Engineer: The target is a GNAT family acetyltransferase from Eubacteriales: MTAEHTIRKMKAEDLDVVMEIWLDTNMRAHNFISQSYWEDNVQSVRDMISKAEVYVWEEDIGGAIRGFIGLCGNDVGGIFVSSTAQSAGIGSALMAHVKKIRQSLTLTVYEKNKRAVRFYEHERFRIKSETVDENTKEKEFIMVWKAQGQTD

The starting antibody Fv has these heavy and light chains: VH: QVQLVQSGAEVKKPGASVKVSCKASGYTSTKYILNWMRQAPGQGLEWMGWIFTEDGETTYADKFQGRVTFTLDTSISTAYMELSRLRSDDTAVYYCARMEEDEDTGKITKIWGQGTLVTVSS VL: DVVMTQSPLSLPVTLGQPASISCRSSQSLRLGFLPRGLHWYLQKPGQSPQLLIYEVSYRASGVPDRFSGSGSGTDFTLKISRVEAEDVGVYYCMQNLEVPYTFGQGTKLEIK

In silico complex, binder last:
Amino acid sequence: MTAEHTIRKMKAEDLDVVMEIWLDTNMRAHNFISQSYWEDNVQSVRDMISKAEVYVWEEDIGGAIRGFIGLCGNDVGGIFVSSTAQSAGIGSALMAHVKKIRQSLTLTVYEKNKRAVRFYEHERFRIKSETVDENTKEKEFIMVWKAQGQTD
Amino acid sequence: QVQLVQSGAEVKKPGASVKVSCKASGYTSTKYILNWMRQAPGQGLEWMGWIFTEDGETTYADKFQGRVTFTLDTSISTAYMELSRLRSDDTAVYYCARMEEDEDTGKITKIWGQGTLVTVSS
Amino acid sequence: DVVMTQSPLSLPVTLGQPASISCRSSQSLRLGFLPRGLHWYLQKPGQSPQLLIYEVSYRASGVPDRFSGSGSGTDFTLKISRVEAEDVGVYYCMQNLEVPYTFGQGTKLEIK
């Protein structure tokens, strides 16, 4: 058990740090997509995150935010972990938190982001279908998770 | 600059098939998604499906599943849409379209073919 | 299937006045934190459709800045700050997050 952290709802003052993690993580994970694509989307993503249900992983000592997970309904916007964190299970802890409050989750992930695909499969998401992001010309998986024993 | 040039208008009887071509002219990448849409006279736009040119994977809207086939002939930069068992309500202008990025600005546009009128008369 | 519903279907406007077109989806469009999946097209009389706005709010190449898009969830809006004669035609919203991709019914913009 990692006793040195708190998972809590995002506060308005967290938004700048959350956006820094979002941008850095996407640029590092998606080198098959131009850097300008991510930079051009910063303001729109900031607007969406400010209205979304977001949970942050915060160190108990110092209060540094090292990761976050965001939801729009049952859609997972993603799980983002700071590159400077020596993360042992930050992503899994964030996912476990939202699984407690949802009966099902859906997300999209680029097929070429193999690390993320493996993470979501480990988190018991299954591939529902494929699509293509016409803007980036990259294939994506649509993945779903359902709580055990639920009807859907 | 890329243009999509479609085959000419066709008149068909119910029960026949039609094959509409969509040829890319100018320099073109082999990796793109080509969408097919149609528009009945005086009506709105309807998406029929797409083909991914890298691997030939297709997706069809359910209402056309079993009647429509998308194919490619990469040797002549041409895509095809074939619709079988035609009915009078298949009378429409058929379009192919693909996304393009402006190399200078990075902004997105969409290139549409000029459209192909298919008339199905009883 | 995701149903896209536009309002109004007919939009007479005086030249130089603003115009606004609403698009509602039958289910929340999946966001993923990227503004994705909602686009606006204009079909001028006798022409193929042309892309105006992609990914909710980005203007396509060559589109003047009097056009803007906004919205989230199920509710989206296209605005024209000052209508010009060249803006006449039928406006469609379209979603491409869920197969089958679907268009709104169209909004015919006319000059009074």

What does the site look like, numbering sequentially along each chain?

Analyst: Every structure and effect described here is computed rather than measured. Light CDR-L1 sets F33 against a nonpolar patch formed by target I49, G70, G77 and F80. The heavy chain meets a highly charged stretch, where target E134 takes a salt bridge from heavy K110 and hydrogen bonds from heavy N35 and light N96. This design is our template until a variant beats it.

Engineer: Is heavy M99E an upgrade?

Analyst: No, a predicted downgrade. This CDR-H3 methionine rests against target E134, and the variant has no reliable pose. Putting one carboxylate beside another plausibly replaces useful packing with repulsion.

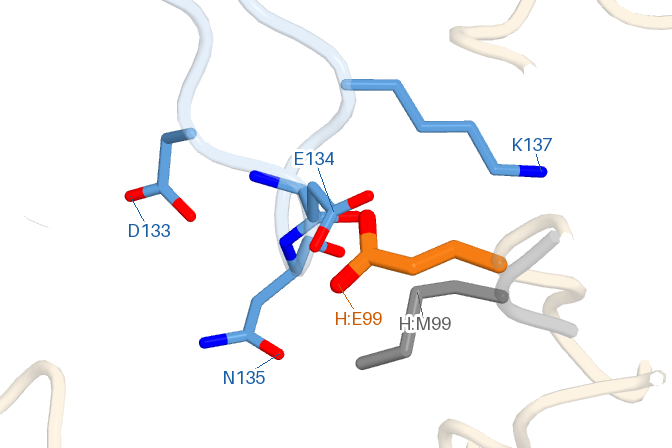
Heavy M99E laid onto the template's pose near target D133, E134, N135 and K137, with the old side chain gray, the new one orange and target residues blue. These views use one predicted model apiece and draw its polar contacts as dashes; some don't hold up in repeat predictions, and the text doesn't count them.

Engineer: Is light E55I tolerated without loss of affinity?

Analyst: No, predicted affinity is lost. In CDR-L2, the glutamate sits near the like charge of target D133, but it also touches and hydrogen-bonds to target N135. Isoleucine's placement is uncertain, and its side chain cannot make that bond, which may matter more than easing the repulsion.

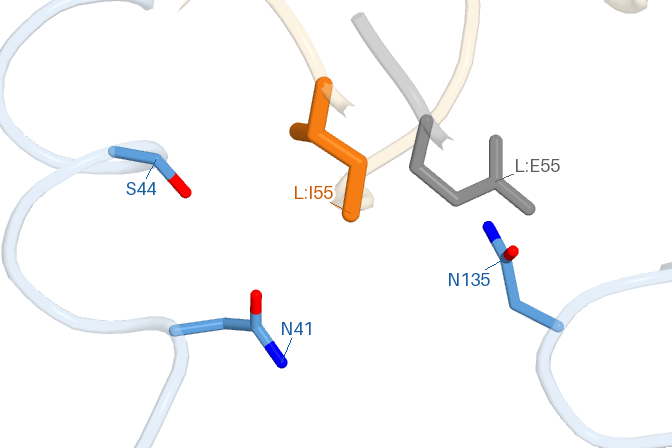
Light E55I with target N41, S44 and N135.

Engineer: Do heavy I33R and light Y101H together push affinity up or down?

Analyst: Down, in the prediction. Heavy I33 in CDR-H1 leans on target V132, and light Y101 in CDR-L3 hydrogen-bonds to target T131. Arginine may suit a valine neighbor poorly, and the shorter histidine may miss the bond. With no dependable pose, and both edits made at once, neither can be singled out.

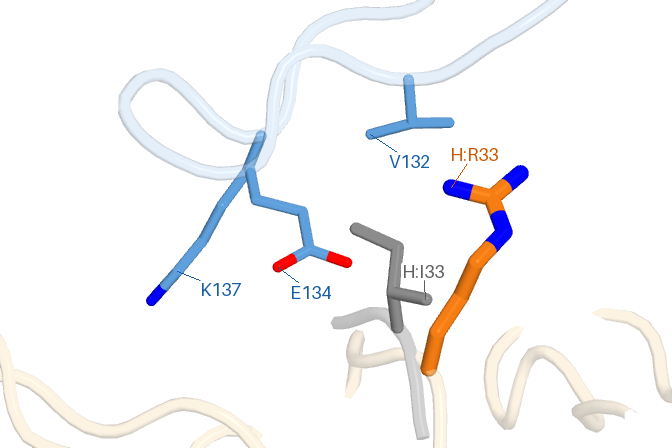
Heavy I33R with target V132, E134 and K137.

Engineer: Is it true that light R30N with light P35L would leave binding unaffected?

Analyst: No, binding is expected to drop. In CDR-L1, R30 lies against target D75 and P35 against target S44. The variant's geometry is unresolved. Losing proline could loosen the loop, and asparagine has less reach than arginine, but their effects cannot be separated.

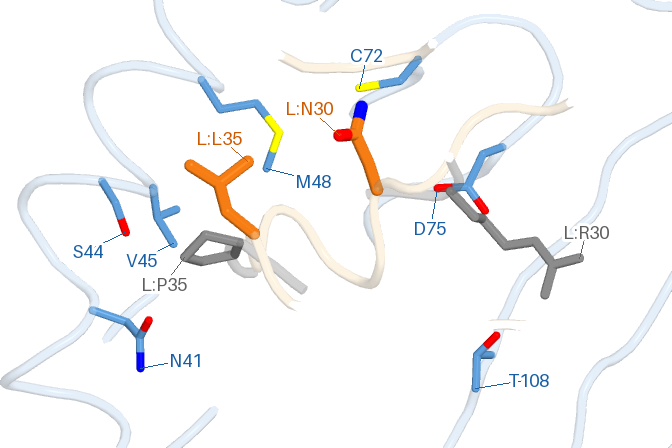
Light R30N and P35L with target residues including S44, M48, C72 and D75.

Engineer: Does the light E55L variant still hold onto the target as well as before?

Analyst: No, it is predicted to hold on less well, and no trustworthy pose emerges. Like isoleucine, leucine cannot replace the hydrogen bond to target N135. Two hydrophobic replacements faring worse suggests that this position prefers a polar group.

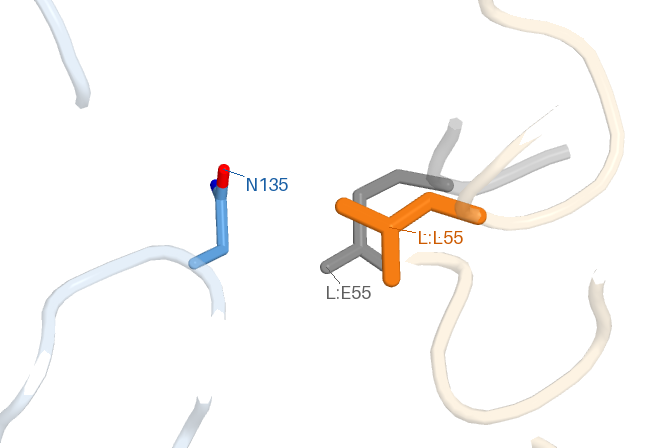
Light E55L beside target N135.

Engineer: Is light F33W an upgrade?

Analyst: No, a computed downgrade. Phenylalanine fits against target I49, G70, G77 and F80, where the glycines let a flat ring approach the backbone. Tryptophan may be too bulky for that fit, though its position cannot be assigned with confidence.

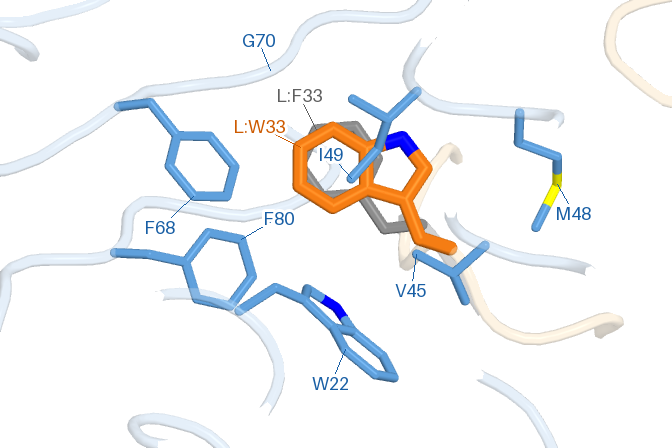
Light F33W among target residues including V45, M48, I49, G70 and F80.

Engineer: Is light L97V tolerated without loss of affinity?

Analyst: No, modelled affinity falls. This CDR-L3 leucine only grazes target I142, and the valine variant has no settled pose. The contacts don't explain the loss.

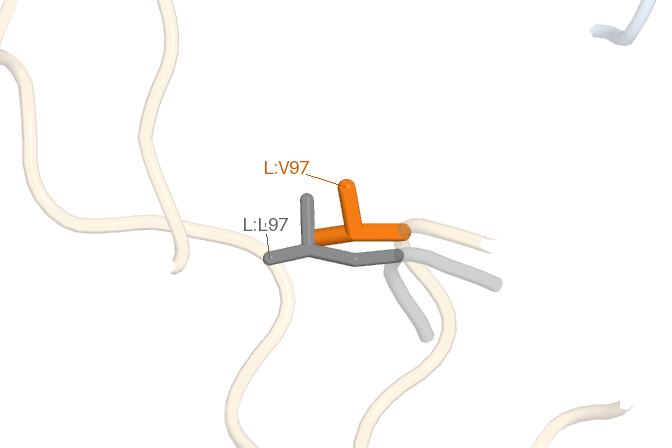
Light L97V, with no target residue close enough to be drawn.

Engineer: In your view, does heavy E57M push affinity up or down?

Analyst: Up, by prediction, so this variant becomes the template. The CDR-H2 glutamate forms a salt bridge with target K139 but sits close to the negative target E130. Methionine instead packs against E130, suggesting that neutral contact is worth more here than a salt bridge burdened with repulsion. Elsewhere, heavy I33 gains contact with target E134, and light E55 is no longer close to target D133.

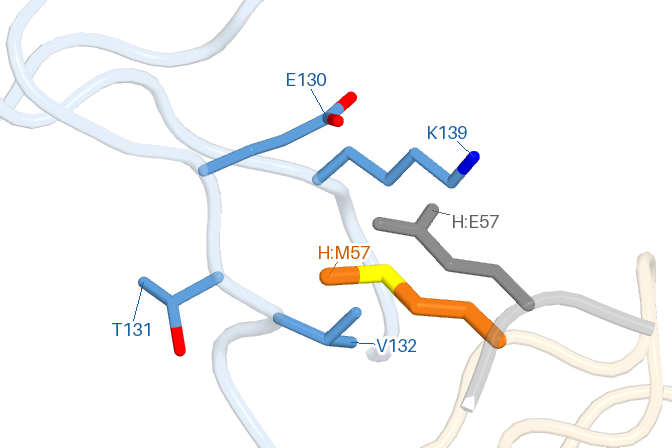
Heavy E57M with target E130, T131, V132 and K139.

Engineer: Would heavy I33L with heavy M99L leave binding unaffected?

Analyst: No, computed binding drops. In the template, heavy I33 touches target V132, and both residues touch target E134. The variant docks differently: heavy L33 meets target S129, E130 and F141, with a backbone hydrogen bond to E130, while heavy L99 only brushes target E130, T131 and V132. Side-chain shape around target E134 seems to matter, though either edit could be responsible.

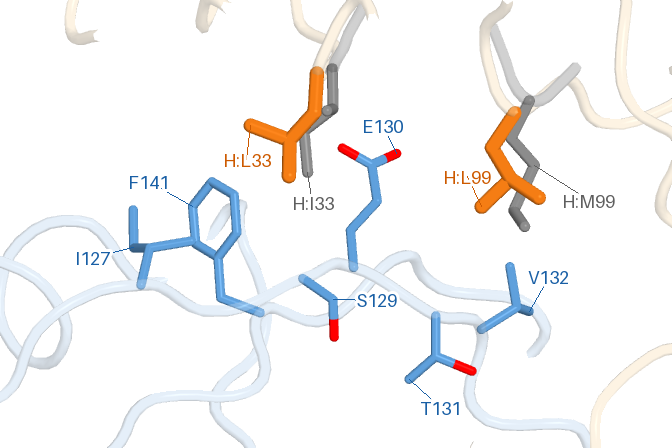
Heavy I33L and M99L, with the old binder laid onto the new pose near target S129, E130, T131, V132 and F141.

Engineer: Does the variant with light G32L and light R36S hold on as well as the template?

Analyst: No, it is predicted to hold on far less well. Light G32 makes a backbone hydrogen bond to target D75, and light R36 forms salt bridges with target D133 and E140. No reliable pose remains. Serine cannot supply those bridges, and leucine may crowd the loop, so either or both could contribute.

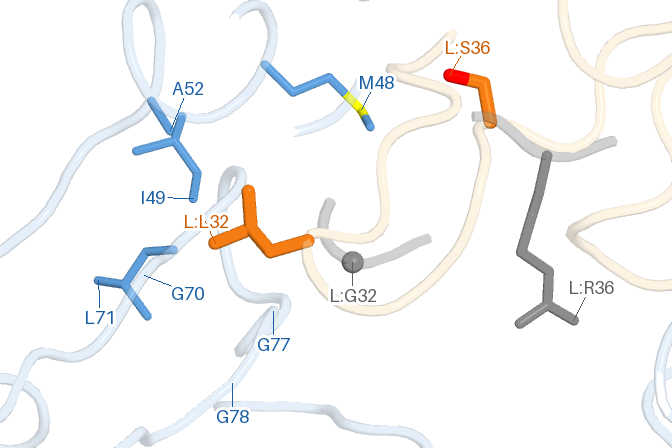
Light G32L and R36S with target residues including M48, I49, G70 and G77.

Engineer: Is light F33W an upgrade on the template carrying heavy M57?

Analyst: No, again a predicted downgrade. This time tryptophan has a defined position: it keeps target I49, G70, G77 and F80, loses V45, and gains M48 and A52. Heavy K31 also moves clear of the like-charged target K112. These contacts show no obvious penalty, but both results suggest that the smaller ring fits better.

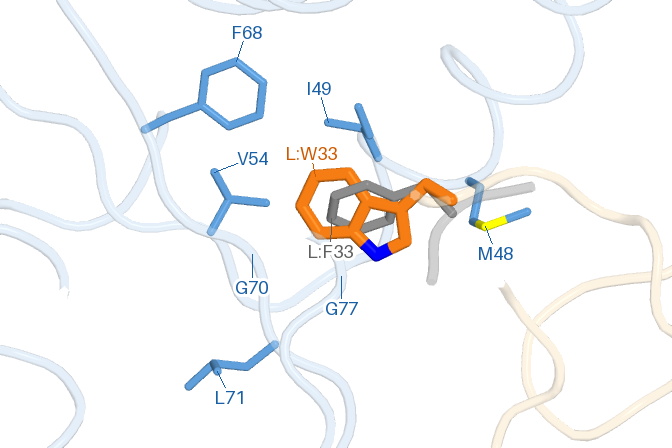
Light F33W with target residues including M48, I49, G70 and G77.

Engineer: Are heavy F52L and heavy K110N tolerated together without loss of affinity?

Analyst: No, the predicted loss is large. Heavy F52 in CDR-H2 covers target V132 and K139, while heavy K110 in CDR-H3 pairs with target E134. The variant cannot be placed reliably. Removing both an aromatic surface and a salt bridge probably undermines this part of the interface, in unknown shares.

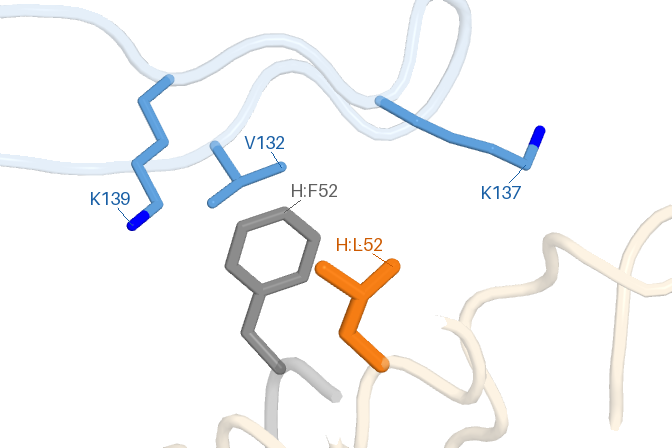
Heavy F52L with target V132, K137 and K139.

Engineer: Which way do heavy I108K and light Y58R push affinity?

Analyst: Up, as modelled, and both join the template. Heavy I108 in CDR-H3 has no consistent target contact, whereas lysine reaches the backbone of target N135 with a hydrogen bond. Light Y58 in CDR-L2 hydrogen-bonds to target N41 and S44, and arginine keeps the N41 bond. Long, positive donors plausibly suit this acid-rich surface, but neither edit earns the credit alone.

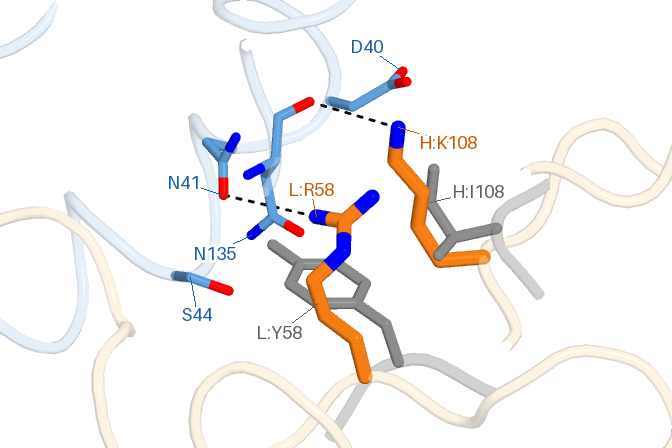
Light Y58R and heavy I108K with target D40, N41, S44 and N135.

Engineer: Is it true that light G32A would leave binding unaffected?

Analyst: Yes, predicted binding is essentially unaffected, and the template keeps glycine. Here light G32 only skims target M48, C72, D75 and G77, and alanine just skims G77. There seems to be room for a methyl group, but little for it to do.

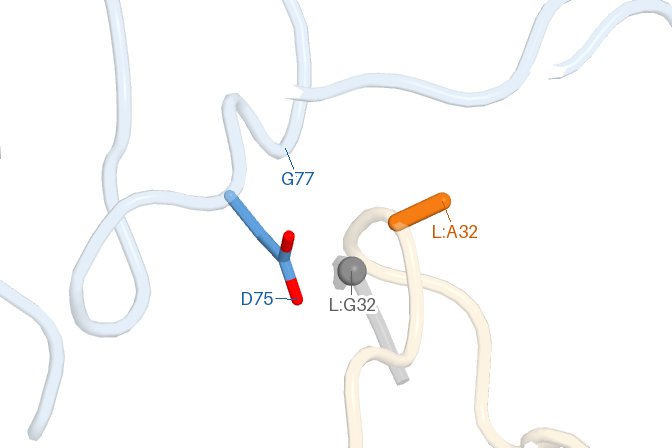
Light G32A with target D75 and G77.

Engineer: Does the light R30Q variant still hold on as well as before?

Analyst: Yes, and it is expected to hold even better, so it becomes the template. Arginine forms a salt bridge with target D75 and a hydrogen bond to target T108. Glutamine gives those up to lie against target M48 and C72. Light F33 also gains target C72, and heavy I33 gains target K137. Closer packing may outweigh the lost polar contacts. Asparagine, in the earlier variant, is shorter and comes with light P35L, so it offers no clean comparison.

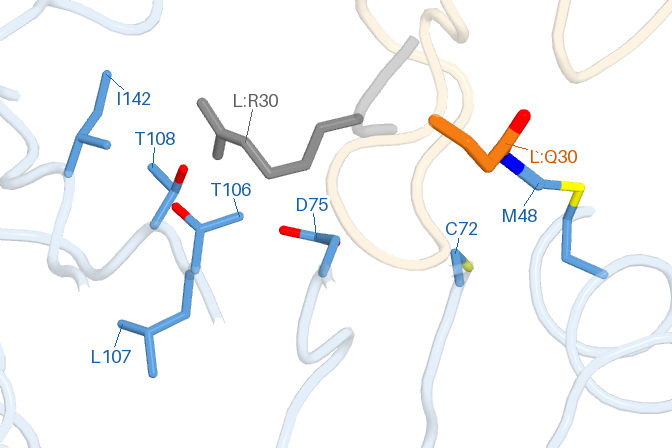
Light R30Q with target residues including M48, C72, D75 and T108.

Engineer: Which design is best overall?

Analyst: The one carrying heavy E57M and I108K with light R30Q and Y58R. It is predicted to bind far better than the start, with a confidently modelled interface: VH: QVQLVQSGAEVKKPGASVKVSCKASGYTSTKYILNWMRQAPGQGLEWMGWIFTEDGMTTYADKFQGRVTFTLDTSISTAYMELSRLRSDDTAVYYCARMEEDEDTGKKTKIWGQGTLVTVSS VL: DVVMTQSPLSLPVTLGQPASISCRSSQSLQLGFLPRGLHWYLQKPGQSPQLLIYEVSRRASGVPDRFSGSGSGTDFTLKISRVEAEDVGVYYCMQNLEVPYTFGQGTKLEIK

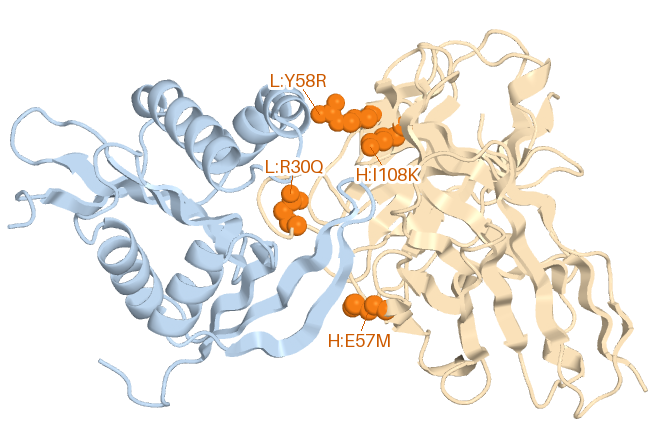
The whole final complex, with the target pale blue, the binder pale orange and side chains that differ from the start as orange spheres.

Engineer: What does this target want from a binder?

Analyst: The predictions favor phenylalanine at light 33 on the nonpolar patch, with light Q30 against target M48 and C72, and a small residue at light 32. Around target V132 and E134, they favor hydrophobic packing from heavy I33, W50, F52 and M99. They also favor designs that keep the charge pairs: heavy K110 with target E134, heavy D55 with target K139, and light R36 with target D133 and E140. Neutral methionine suits heavy 57, hydrogen-bonding glutamate suits light 55, and positive donors at heavy 108 and light 58 help as a pair.

They disfavor glutamate at heavy 57 or 99 beside target acids, tryptophan at light 33, leucine or isoleucine at light 55, and valine at light 97. The largest predicted losses come from paired edits that remove light R36 or heavy K110, so those salt bridges are safest kept.